Side-chain preferences at an antibody interface with mouse resistin-like alpha

The surface of mouse resistin-like alpha covered by this antibody Fv consisted mostly of loops, bordered by a few strand residues. The starting design lay across a leucine-rich loop, with its light chain reaching an adjacent patch of arginine, tryptophan and polar side chains. All structures and binding effects described here were calculated, and only experiments could confirm them.

Target sequence: DETIEIIVENKVKELLANPANYPSTVTKTLSCTSVKTMNRWASCPAGMTATGCACGFACGSWEIQSGDTCNCLCLLVDWTTARCCQLS

Starting design: VH: QVQLVQSGAEVKKPGASVKVSCKASGYTFTDDSIHWVRQAPGQGLEWMGYIYPKKGAAKYNEKFKGKATMTSDTSASTAYMELSSLRSDDTAVYYCARNKRDEPKIDYWGQGTTVTVSS VL: DIVMTQSPSTLSASVGDRVTITCKASQSIYKALAWYQQKPGKAPKLLISDATNLQSGVPSRFSGSGSGTEFTLTISSLQPDDFATYFCQQSAGGTLTFGQGTKLEIK

In silico complex, binder last:
């Protein structure tokens, strides 16, 4: 009974002492940039997520496709801007 | 039901002008744009430009600047396209077609107006 | 300007066949592509917008796929009503251009 408690306590200490058993506590920074095209669509660089879109000619209809591409849903617009962000 | 009804066929001599009408019904005319597309005999489709009746603003394919003039009469829910200085290669069927605001498509077409230019 | 190239120019097929029509853009248009059907003496009819979105009232045997520069229209089982000319149309960059068309004929 006492022997079992010592074994369990020692195993718990061993597991807690190993940094590989802890999730990472790295502080991440939000980095954002804008990508503008003179087109109906704009794609974020690899590794970044589109967090919002803006469309020219007062086009208020847009969507984000594949998490990284703004698609302005008006037939003809003069520009599209994607707001692209990543945590790093 | 959205409907675009165009004026009838026209036969013109070179150098003349023609004005094609496109009467819209079944939607709020000023909300949406009207595009003009031509199709020469046995040929494909060629975009000429559009008008947005709410603002009276038109945008033209560069090929047709100076050839086509697009206007509208909002009280009559009618779009017009005038072609000037007609040549034999302007012989075509001319379509009007609607682009609903905030949608990336042209969904309704007029029946077409045949313009024939011959000496 | 963005050039749209369709292939084939003419396609002969039988009722029940699966047919595929290809449209290539001279530069990326992402998904800014529509497909139209046109029968002799009639105005074009919209089938598909933004490469893949089937227009209401269009039979489900029609489908579109692709993005970037290469796009396809597929008819999964050809019906007699489907014999027509098909056009693709791009809407990127503030202008519209159409492909030259593909005439689908009965074999």
């Amino acid at each position: 009974d006492e022997t079992i408690e010592i074994i369990v306590e020692n195993k718990v200490k061993e597991l807690l002492a190993n940094p590989a058993n802890y999730p990472s506590t790295v502080t991440k920074t939000l980095s954002c940039t804008s990508v503008k095209t003179m087109n109906r669509w704009a794609s974020c660089p690899a590794g970044m997520t589109a967090t919002g879109c803006a469309c020219g000619f007062a086009c208020g209809s847009w969507e984000i496709q594949s998490g990284d591409t703004c698609n302005c849903l008006c037939l003809l617009v003069d520009w599209t801007t994607a707001r692209c962000c990543q945590l790093s | 039901q959205v409907q675009l009804v165009q004026s009838g066929a026209e036969v013109k001599k070179p150098g003349a002008s023609v004005k094609v009408s496109c009467k819209a019904s079944g939607y709020t005319f000023t909300d949406d744009s009207i595009h003009w597309v031509r199709q020469a005999p046995g040929q494909g489709l060629e975009w000429m430009g559009y008008i947005y009746p709410k603002k009276g603003a038109a945008k033209y394919n560069e090929k047709f600047k100076g050839k086509a003039t697009m206007t509208s009469d909002t009280s009559a829910s009618t779009a017009y396209m005038e072609l000037s200085s007609l040549r034999s290669d302007d012989t075509a069927v001319y379509y009007c077609a609607r682009n609903k605001r905030d949608e990336p498509k042209i969904d309704y077409w007029g029946q077409g107006t045949t313009v024939t230019v011959s000496s | 300007d963005i050039v749209m190239t369709q292939s084939p120019s003419t396609l002969s097929a039988s009722v029940g066949d699966r047919v595929t029509i290809t449209c290539k853009a001279s530069q990326s248009i992402y998904k800014a592509l529509a497909w139209y059907q046109q029968k002799p003496g009639k105005a074009p009819k919209l089938l598909i917008s933004d490469a893949t979105n089937l227009q209401s009232g269009v039979p489900s045997r029609f489908s579109g796929s692709g993005s970037g520069t290469e796009f396809t229209l597929t008819i999964s089982s050809l019906q007699p009503d489907d014999f027509a000319t098909y056009f693709c149309q791009q809407s990127a960059g503030g202008t519209l251009t159409f492909g030259q068309g593909t005439k689908l004929e009965i074999k």

The prefixes H: and L: mark the antibody's heavy and light chains, each numbered sequentially, and unprefixed residues belong to the target. Each step was compared with its parent, the best design up to that point.

Step 1 combined H:D102E, L:Y30D and L:G94R, and left predicted binding about the same. In CDR-L1, the tyrosine had lain against W41, Q65, T69 and N71 and hydrogen-bonded to Q65, whereas aspartate kept only W41. H:E102 lost the aspartate's bond to S61, and L:R94 merely grazed the target. A new salt bridge from H:K59 to D78 and a hydrogen bond from H:R101 to the F57 backbone may have compensated. The parent was retained.

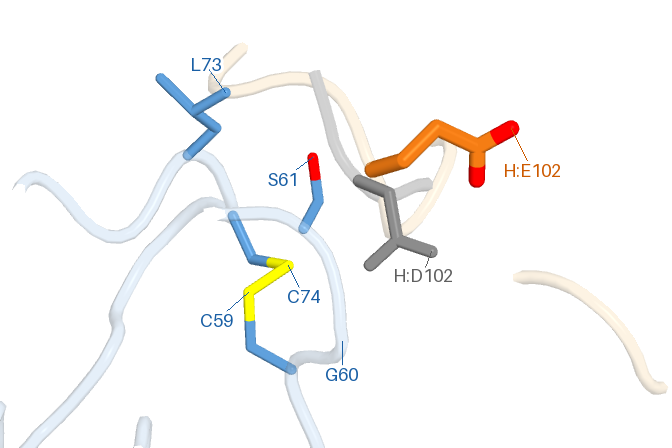
H:D102E is shown near G60, S61 and C74, with the old side chain gray, the new one orange and target residues blue. In every panel, a dashed line is a polar contact in that particular model; the discussion ignores those that don't recur across predictions.

Step 2, comprising H:P104M, L:Y30D and L:Q89W, was inferior by the score and was discarded. The CDR-H3 proline had rested on L73, and the glutamine had lain at the edge of L75. The variant could not be placed reliably on the target, so its contacts offered no explanation.

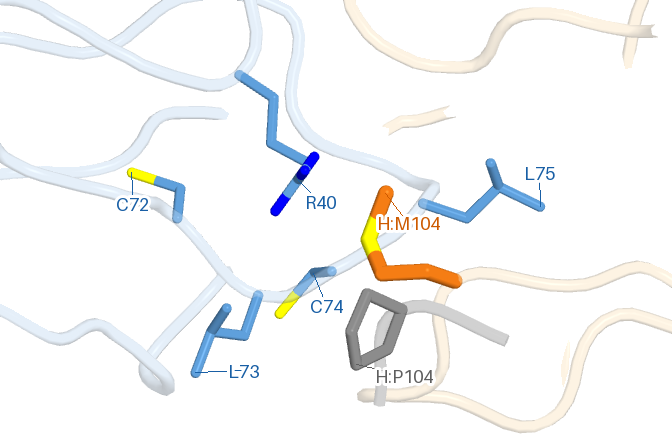
H:P104M is shown with R40, L73, C74 and L75.

In step 3, H:N99E, H:P104R and L:Y30R made no appreciable difference to the score. H:E99 kept the contact with L75 and added a hydrogen bond to its backbone, while L:R30 touched W41 and bonded to Q65 and N71. H:R104 still met L73 but brought a positive charge close to R40, and repulsion may have offset the new bonds. The starting design remained the parent.

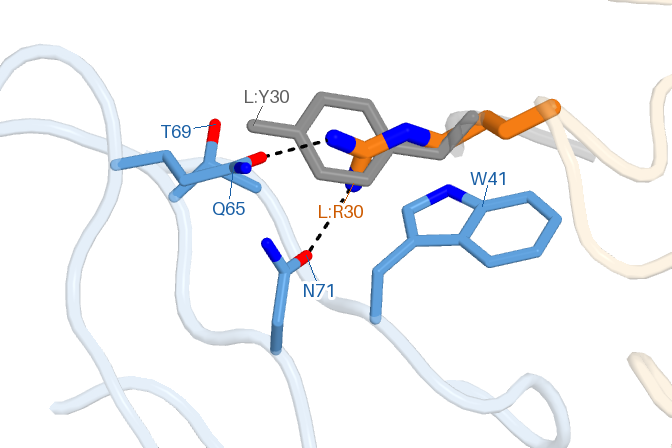
L:Y30R is shown beside W41, Q65, T69 and N71.

Step 4 introduced H:S33A, H:A57L and H:A58T, which together were predicted to strengthen binding. None of the original residues, in CDR-H1 and CDR-H2, had touched the target consistently. Afterwards H:A33 only brushed L76, H:L57 only brushed F57, and H:T58 still had no stable contact. The benefit may have been indirect, since H:Y52 and H:R101 now lay against F57 and the arginine bonded to its backbone. No single change could be credited, and all three were carried forward.

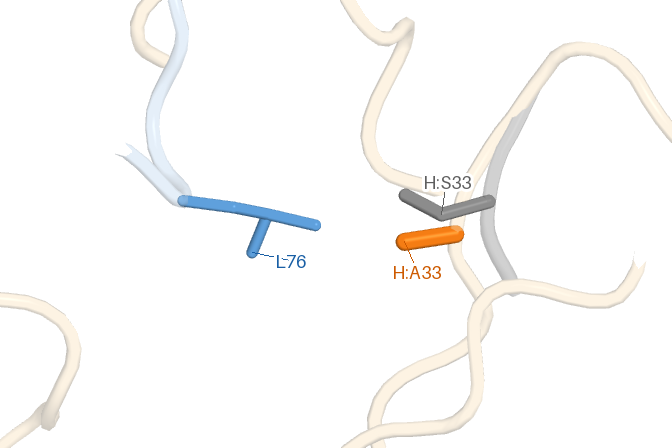
H:S33A is shown next to L76.

Step 5 paired H:R101Y with H:D102E in CDR-H3 and was predicted to weaken binding. Tyrosine preserved the arginine's hydrogen bonds to the F57 and A58 backbone and also reached C74, while glutamate fitted more closely against S61 and C74 than aspartate had. Although L:S28 lost contact with W41, these mostly richer contacts did not account for the decline. The pair was set aside.

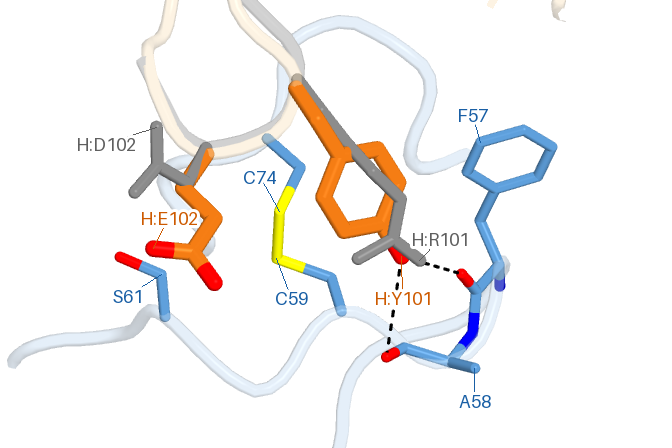
H:R101Y and H:D102E are shown with F57, A58, S61 and C74.

With L:Y30R and L:A92G, step 6 scored as inferior to the parent. Arginine kept W41 and bonded to Q65 and N71, but lacked the tyrosine ring's broad packing. Glycine formed a backbone-to-backbone hydrogen bond with R40, which alanine had hardly touched. Across the interface, H:R101 lost both its bond and its packing with F57, a plausible cost. Neither change was kept.

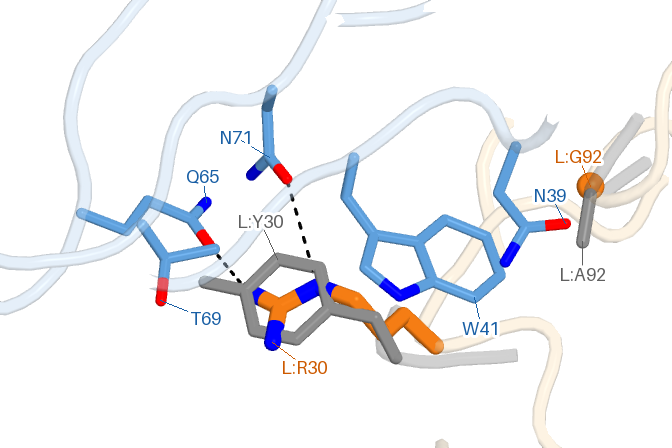
L:Y30R and L:A92G are shown among N39, W41, Q65 and N71.

Step 7 brought together H:D102E, L:Y30R, L:A32S and L:L96V, and weaker binding was predicted. Glutamate gained a hydrogen bond to the S61 backbone, and serine gave R40 a polar partner that alanine's methyl group could not. However, L:R30 covered less of the strands than tyrosine, L:V96 remained peripheral, and packing was lost between H:N99 and L75 and from both H:Y52 and H:R101 to F57. These losses may have outweighed the gains, and the parent stood.

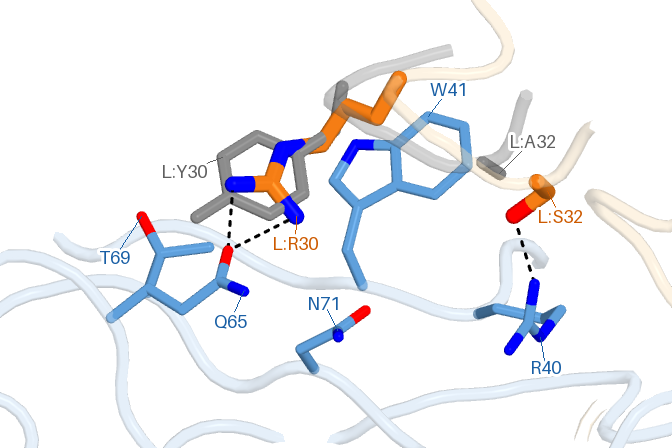
L:Y30R and L:A32S are shown with R40, W41 and Q65.

Step 8 applied H:D102E, L:Y30R and L:A32S, and was likewise inferior by the score, so the previous decline did not require L:L96V. The bonds to S61 and R40 reappeared, but H:R101 again ceased to pack against F57, L:S28 left W41, and L:D50 lost its bond to N71. Extra hydrogen bonds apparently did not repay the disturbance to existing contacts, and the variant was dropped.

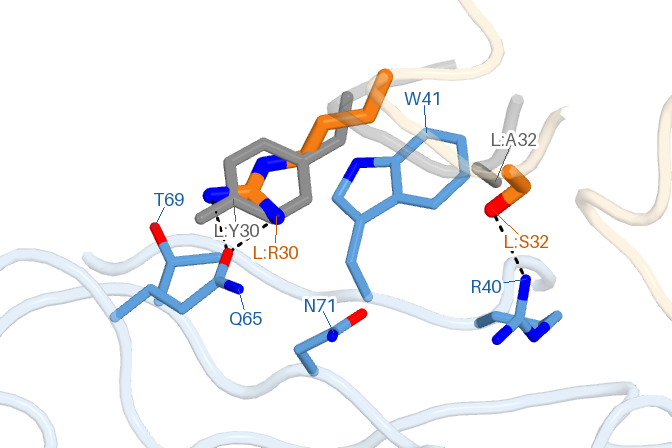
L:Y30R and L:A32S are shown facing R40, W41, Q65, T69 and N71.

In step 9, H:Y50M, H:R101Y, H:D102E and L:Y30R were predicted to strengthen binding slightly. In CDR-H2, H:Y50 had packed against L76 alone, whereas the flexible, nonpolar methionine reached both L76 and F57. Around it, H:W47 met L76, and H:L57 and H:K59 replaced H:Y52 against F57. H:Y101 kept a bond to the F57 backbone, H:E102 bonded to the G60 backbone, and L:R30 bonded to Q65 and N71. Those three changes had all appeared in inferior variants, which suggested that methionine helped by improving hydrophobic packing, although it was never tested alone. This design became the parent.

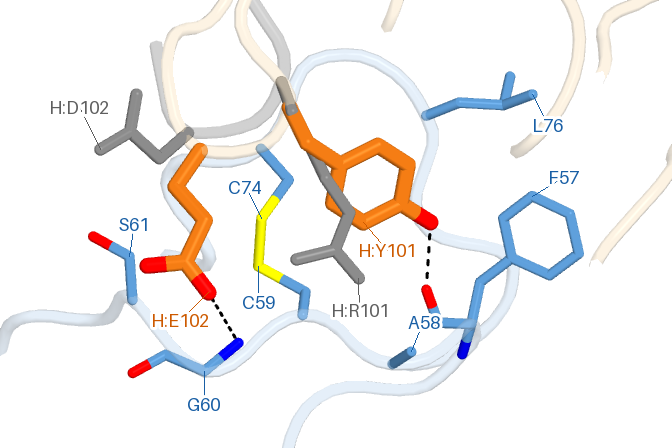
H:R101Y and H:D102E are shown alongside F57, G60, S61, C74 and L76.

Step 10 placed L:G93D and L:L96V in CDR-L3 and scored about level with the parent. Like glycine, aspartate only skimmed M38, N39 and V77. The shorter valine gave up leucine's close fit against L75 and L76, perhaps balanced by new packing of H:P104 against L75 and L:A32 against R40. The changes were not adopted.

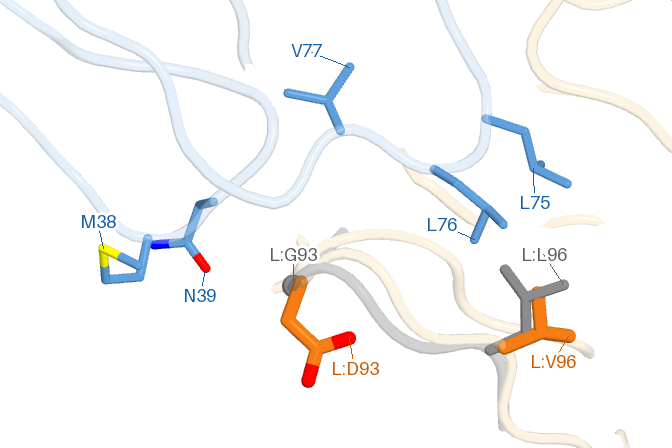
L:G93D and L:L96V are shown with M38, N39, L75, L76 and V77.

H:Y101V and L:R30M, in step 11, were predicted to weaken binding greatly. The short, nonpolar valine lost tyrosine's hydrogen bond to the F57 backbone and its close contact with C74. Methionine still lay against W41 but did not replace arginine's bonds to Q65 and N71, and H:E102 also let go of G60. Losing polar anchors on both chains probably explained the size of the effect, and the parent was kept.

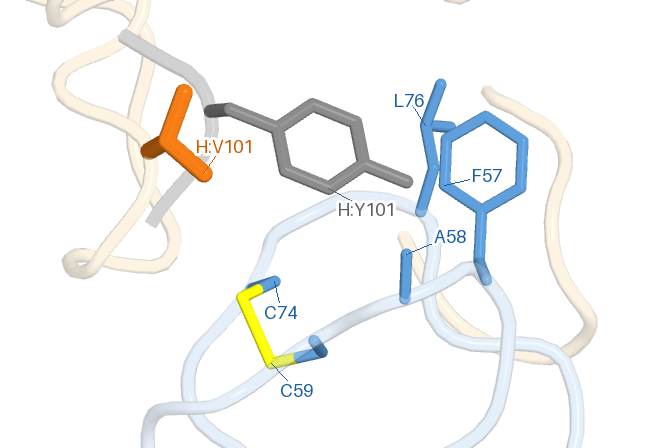
H:Y101V is shown near F57, A58, C74 and L76.

Step 12 combined H:Y101E, H:E102A, L:R30M and L:A32E, giving a design inferior by the score. The heavy-chain replacements surrendered the bonds to F57 and G60, and methionine again lacked those to Q65 and N71. In contrast, L:E32 reached much further than alanine, bonding to N39 and the R40 backbone, and H:K59 formed a salt bridge with D78. These gains may have softened the loss, but the variant was not taken further.

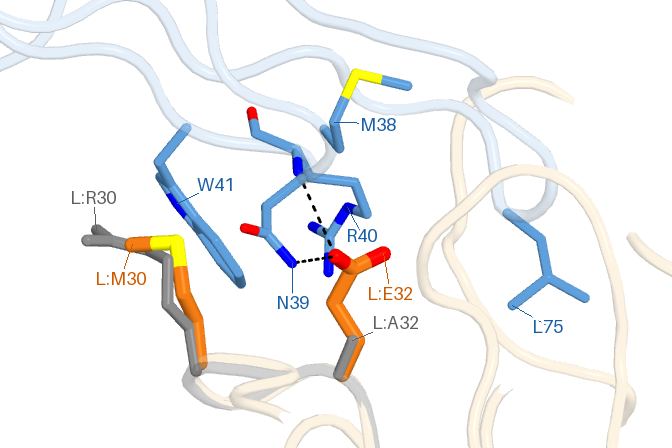
L:R30M and L:A32E are shown with N39, R40 and W41, with the old binder laid onto the new pose.

For step 13, which made H:K59Y, H:Y101L and H:E102M, much weaker binding was predicted. H:Y59 added L76 to the lysine's contact with F57, and H:M102 still covered G60, S61 and C74. Yet H:L101 made only glancing contact, and the hydrogen bonds to the F57 and G60 backbone were both gone. Nonpolar bulk seemed a poor substitute for polar groups along this stretch of main chain, and the parent was unchanged.

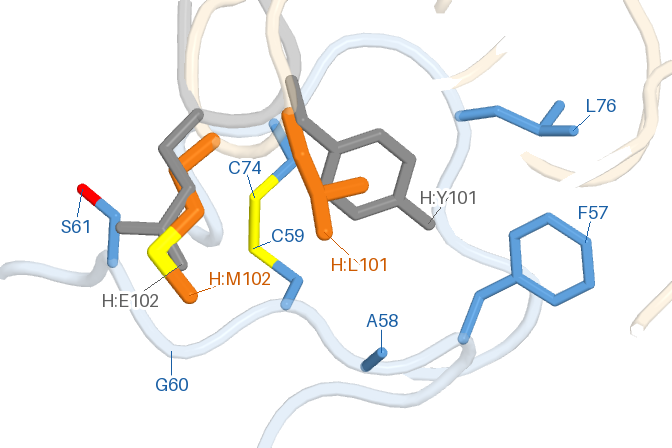
H:E102M and H:Y101L are shown beside F57, G60, S61 and C74.

Step 14, consisting of L:A32S and L:G93D, was superior by the score. Where alanine had scarcely reached R40, the small, polar serine packed against it and formed a hydrogen bond, although L:S91 lost its backbone bond to that residue. L:D93 stayed as peripheral as glycine. The contacts pointed to serine as the likelier contributor, but it was not isolated and had also been present in the inferior variants of steps 7 and 8. Both changes passed into the new parent.

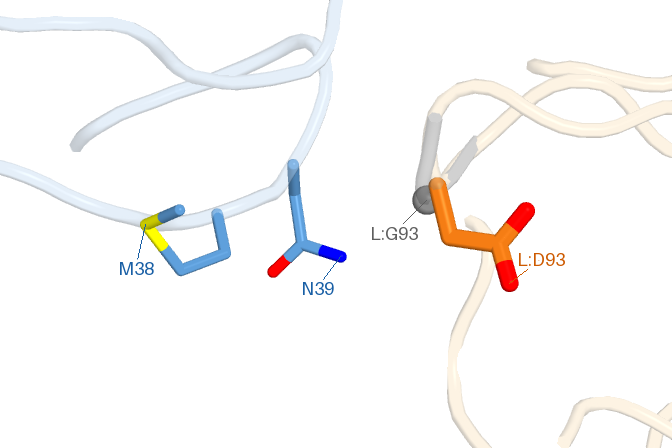
L:G93D is shown next to M38 and N39.

Step 15 introduced H:E103Q and L:R30S and was far inferior by the score. H:Q103, like the glutamate before it, made only marginal contact near L73 and L75. Serine still touched W41 but lost arginine's bond to Q65, presumably for lack of reach. Elsewhere, H:Y101 lost its bond to the F57 backbone and H:L57 came away from F57, so the cost may have been spread over both chains. The changes were rejected.

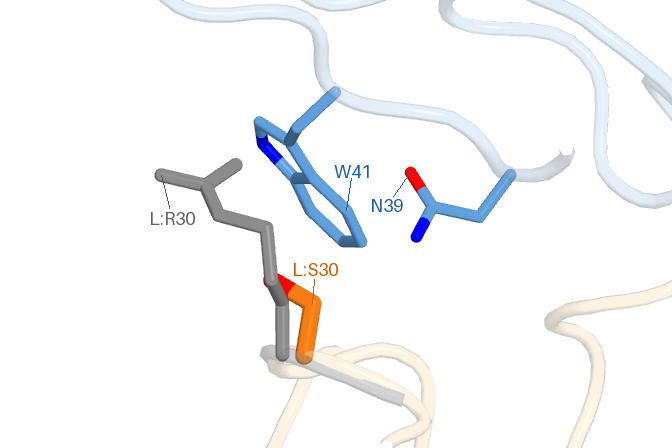
L:R30S is shown with N39 and W41, with the old binder superimposed on the new pose.

The best design overall was that of step 14, carrying H:S33A, H:Y50M, H:A57L, H:A58T, H:R101Y, H:D102E, L:Y30R, L:A32S and L:G93D. It was far superior to the starting design by the score, and its interface was modelled with moderate confidence.

Final design: VH: QVQLVQSGAEVKKPGASVKVSCKASGYTFTDDAIHWVRQAPGQGLEWMGMIYPKKGLTKYNEKFKGKATMTSDTSASTAYMELSSLRSDDTAVYYCARNKYEEPKIDYWGQGTTVTVSS VL: DIVMTQSPSTLSASVGDRVTITCKASQSIRKSLAWYQQKPGKAPKLLISDATNLQSGVPSRFSGSGSGTEFTLTISSLQPDDFATYFCQQSADGTLTFGQGTKLEIK

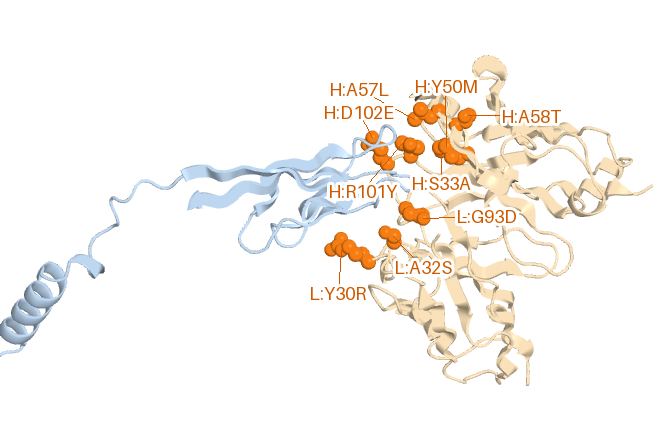
The final complex is shown with the target pale blue, the binder pale orange and the side chains that differ from the start as orange spheres.

Taken together, the predictions favored hydrophobic cover for F57, L75 and L76, supported by polar anchors. H:M50 spanned F57 and L76, with H:L57 and H:K59 on the phenylalanine and H:H35, H:W47, H:N99, H:I106 and L:L96 around the two leucines. The F57 and G60 backbone was best served by long side chains able to hydrogen-bond, as in H:Y101 and H:E102, though that pair gained only alongside H:Y50M and L:Y30R. R40 suited an acidic partner, L:D50, and small hydroxyl groups, L:S32 and L:S91. At light-chain position 30, the favored residues were tyrosine and arginine, which could lie against W41 while bonding to Q65.

The predictions argued against valine, leucine or glutamate at heavy-chain position 101, nonpolar residues at heavy-chain position 102, and methionine or serine at light-chain position 30, although each was tested only in combination. The most consistent warning concerned the hydrogen bond from heavy-chain position 101 to the F57 backbone: once it was established, every variant that lost it was predicted to bind more weakly.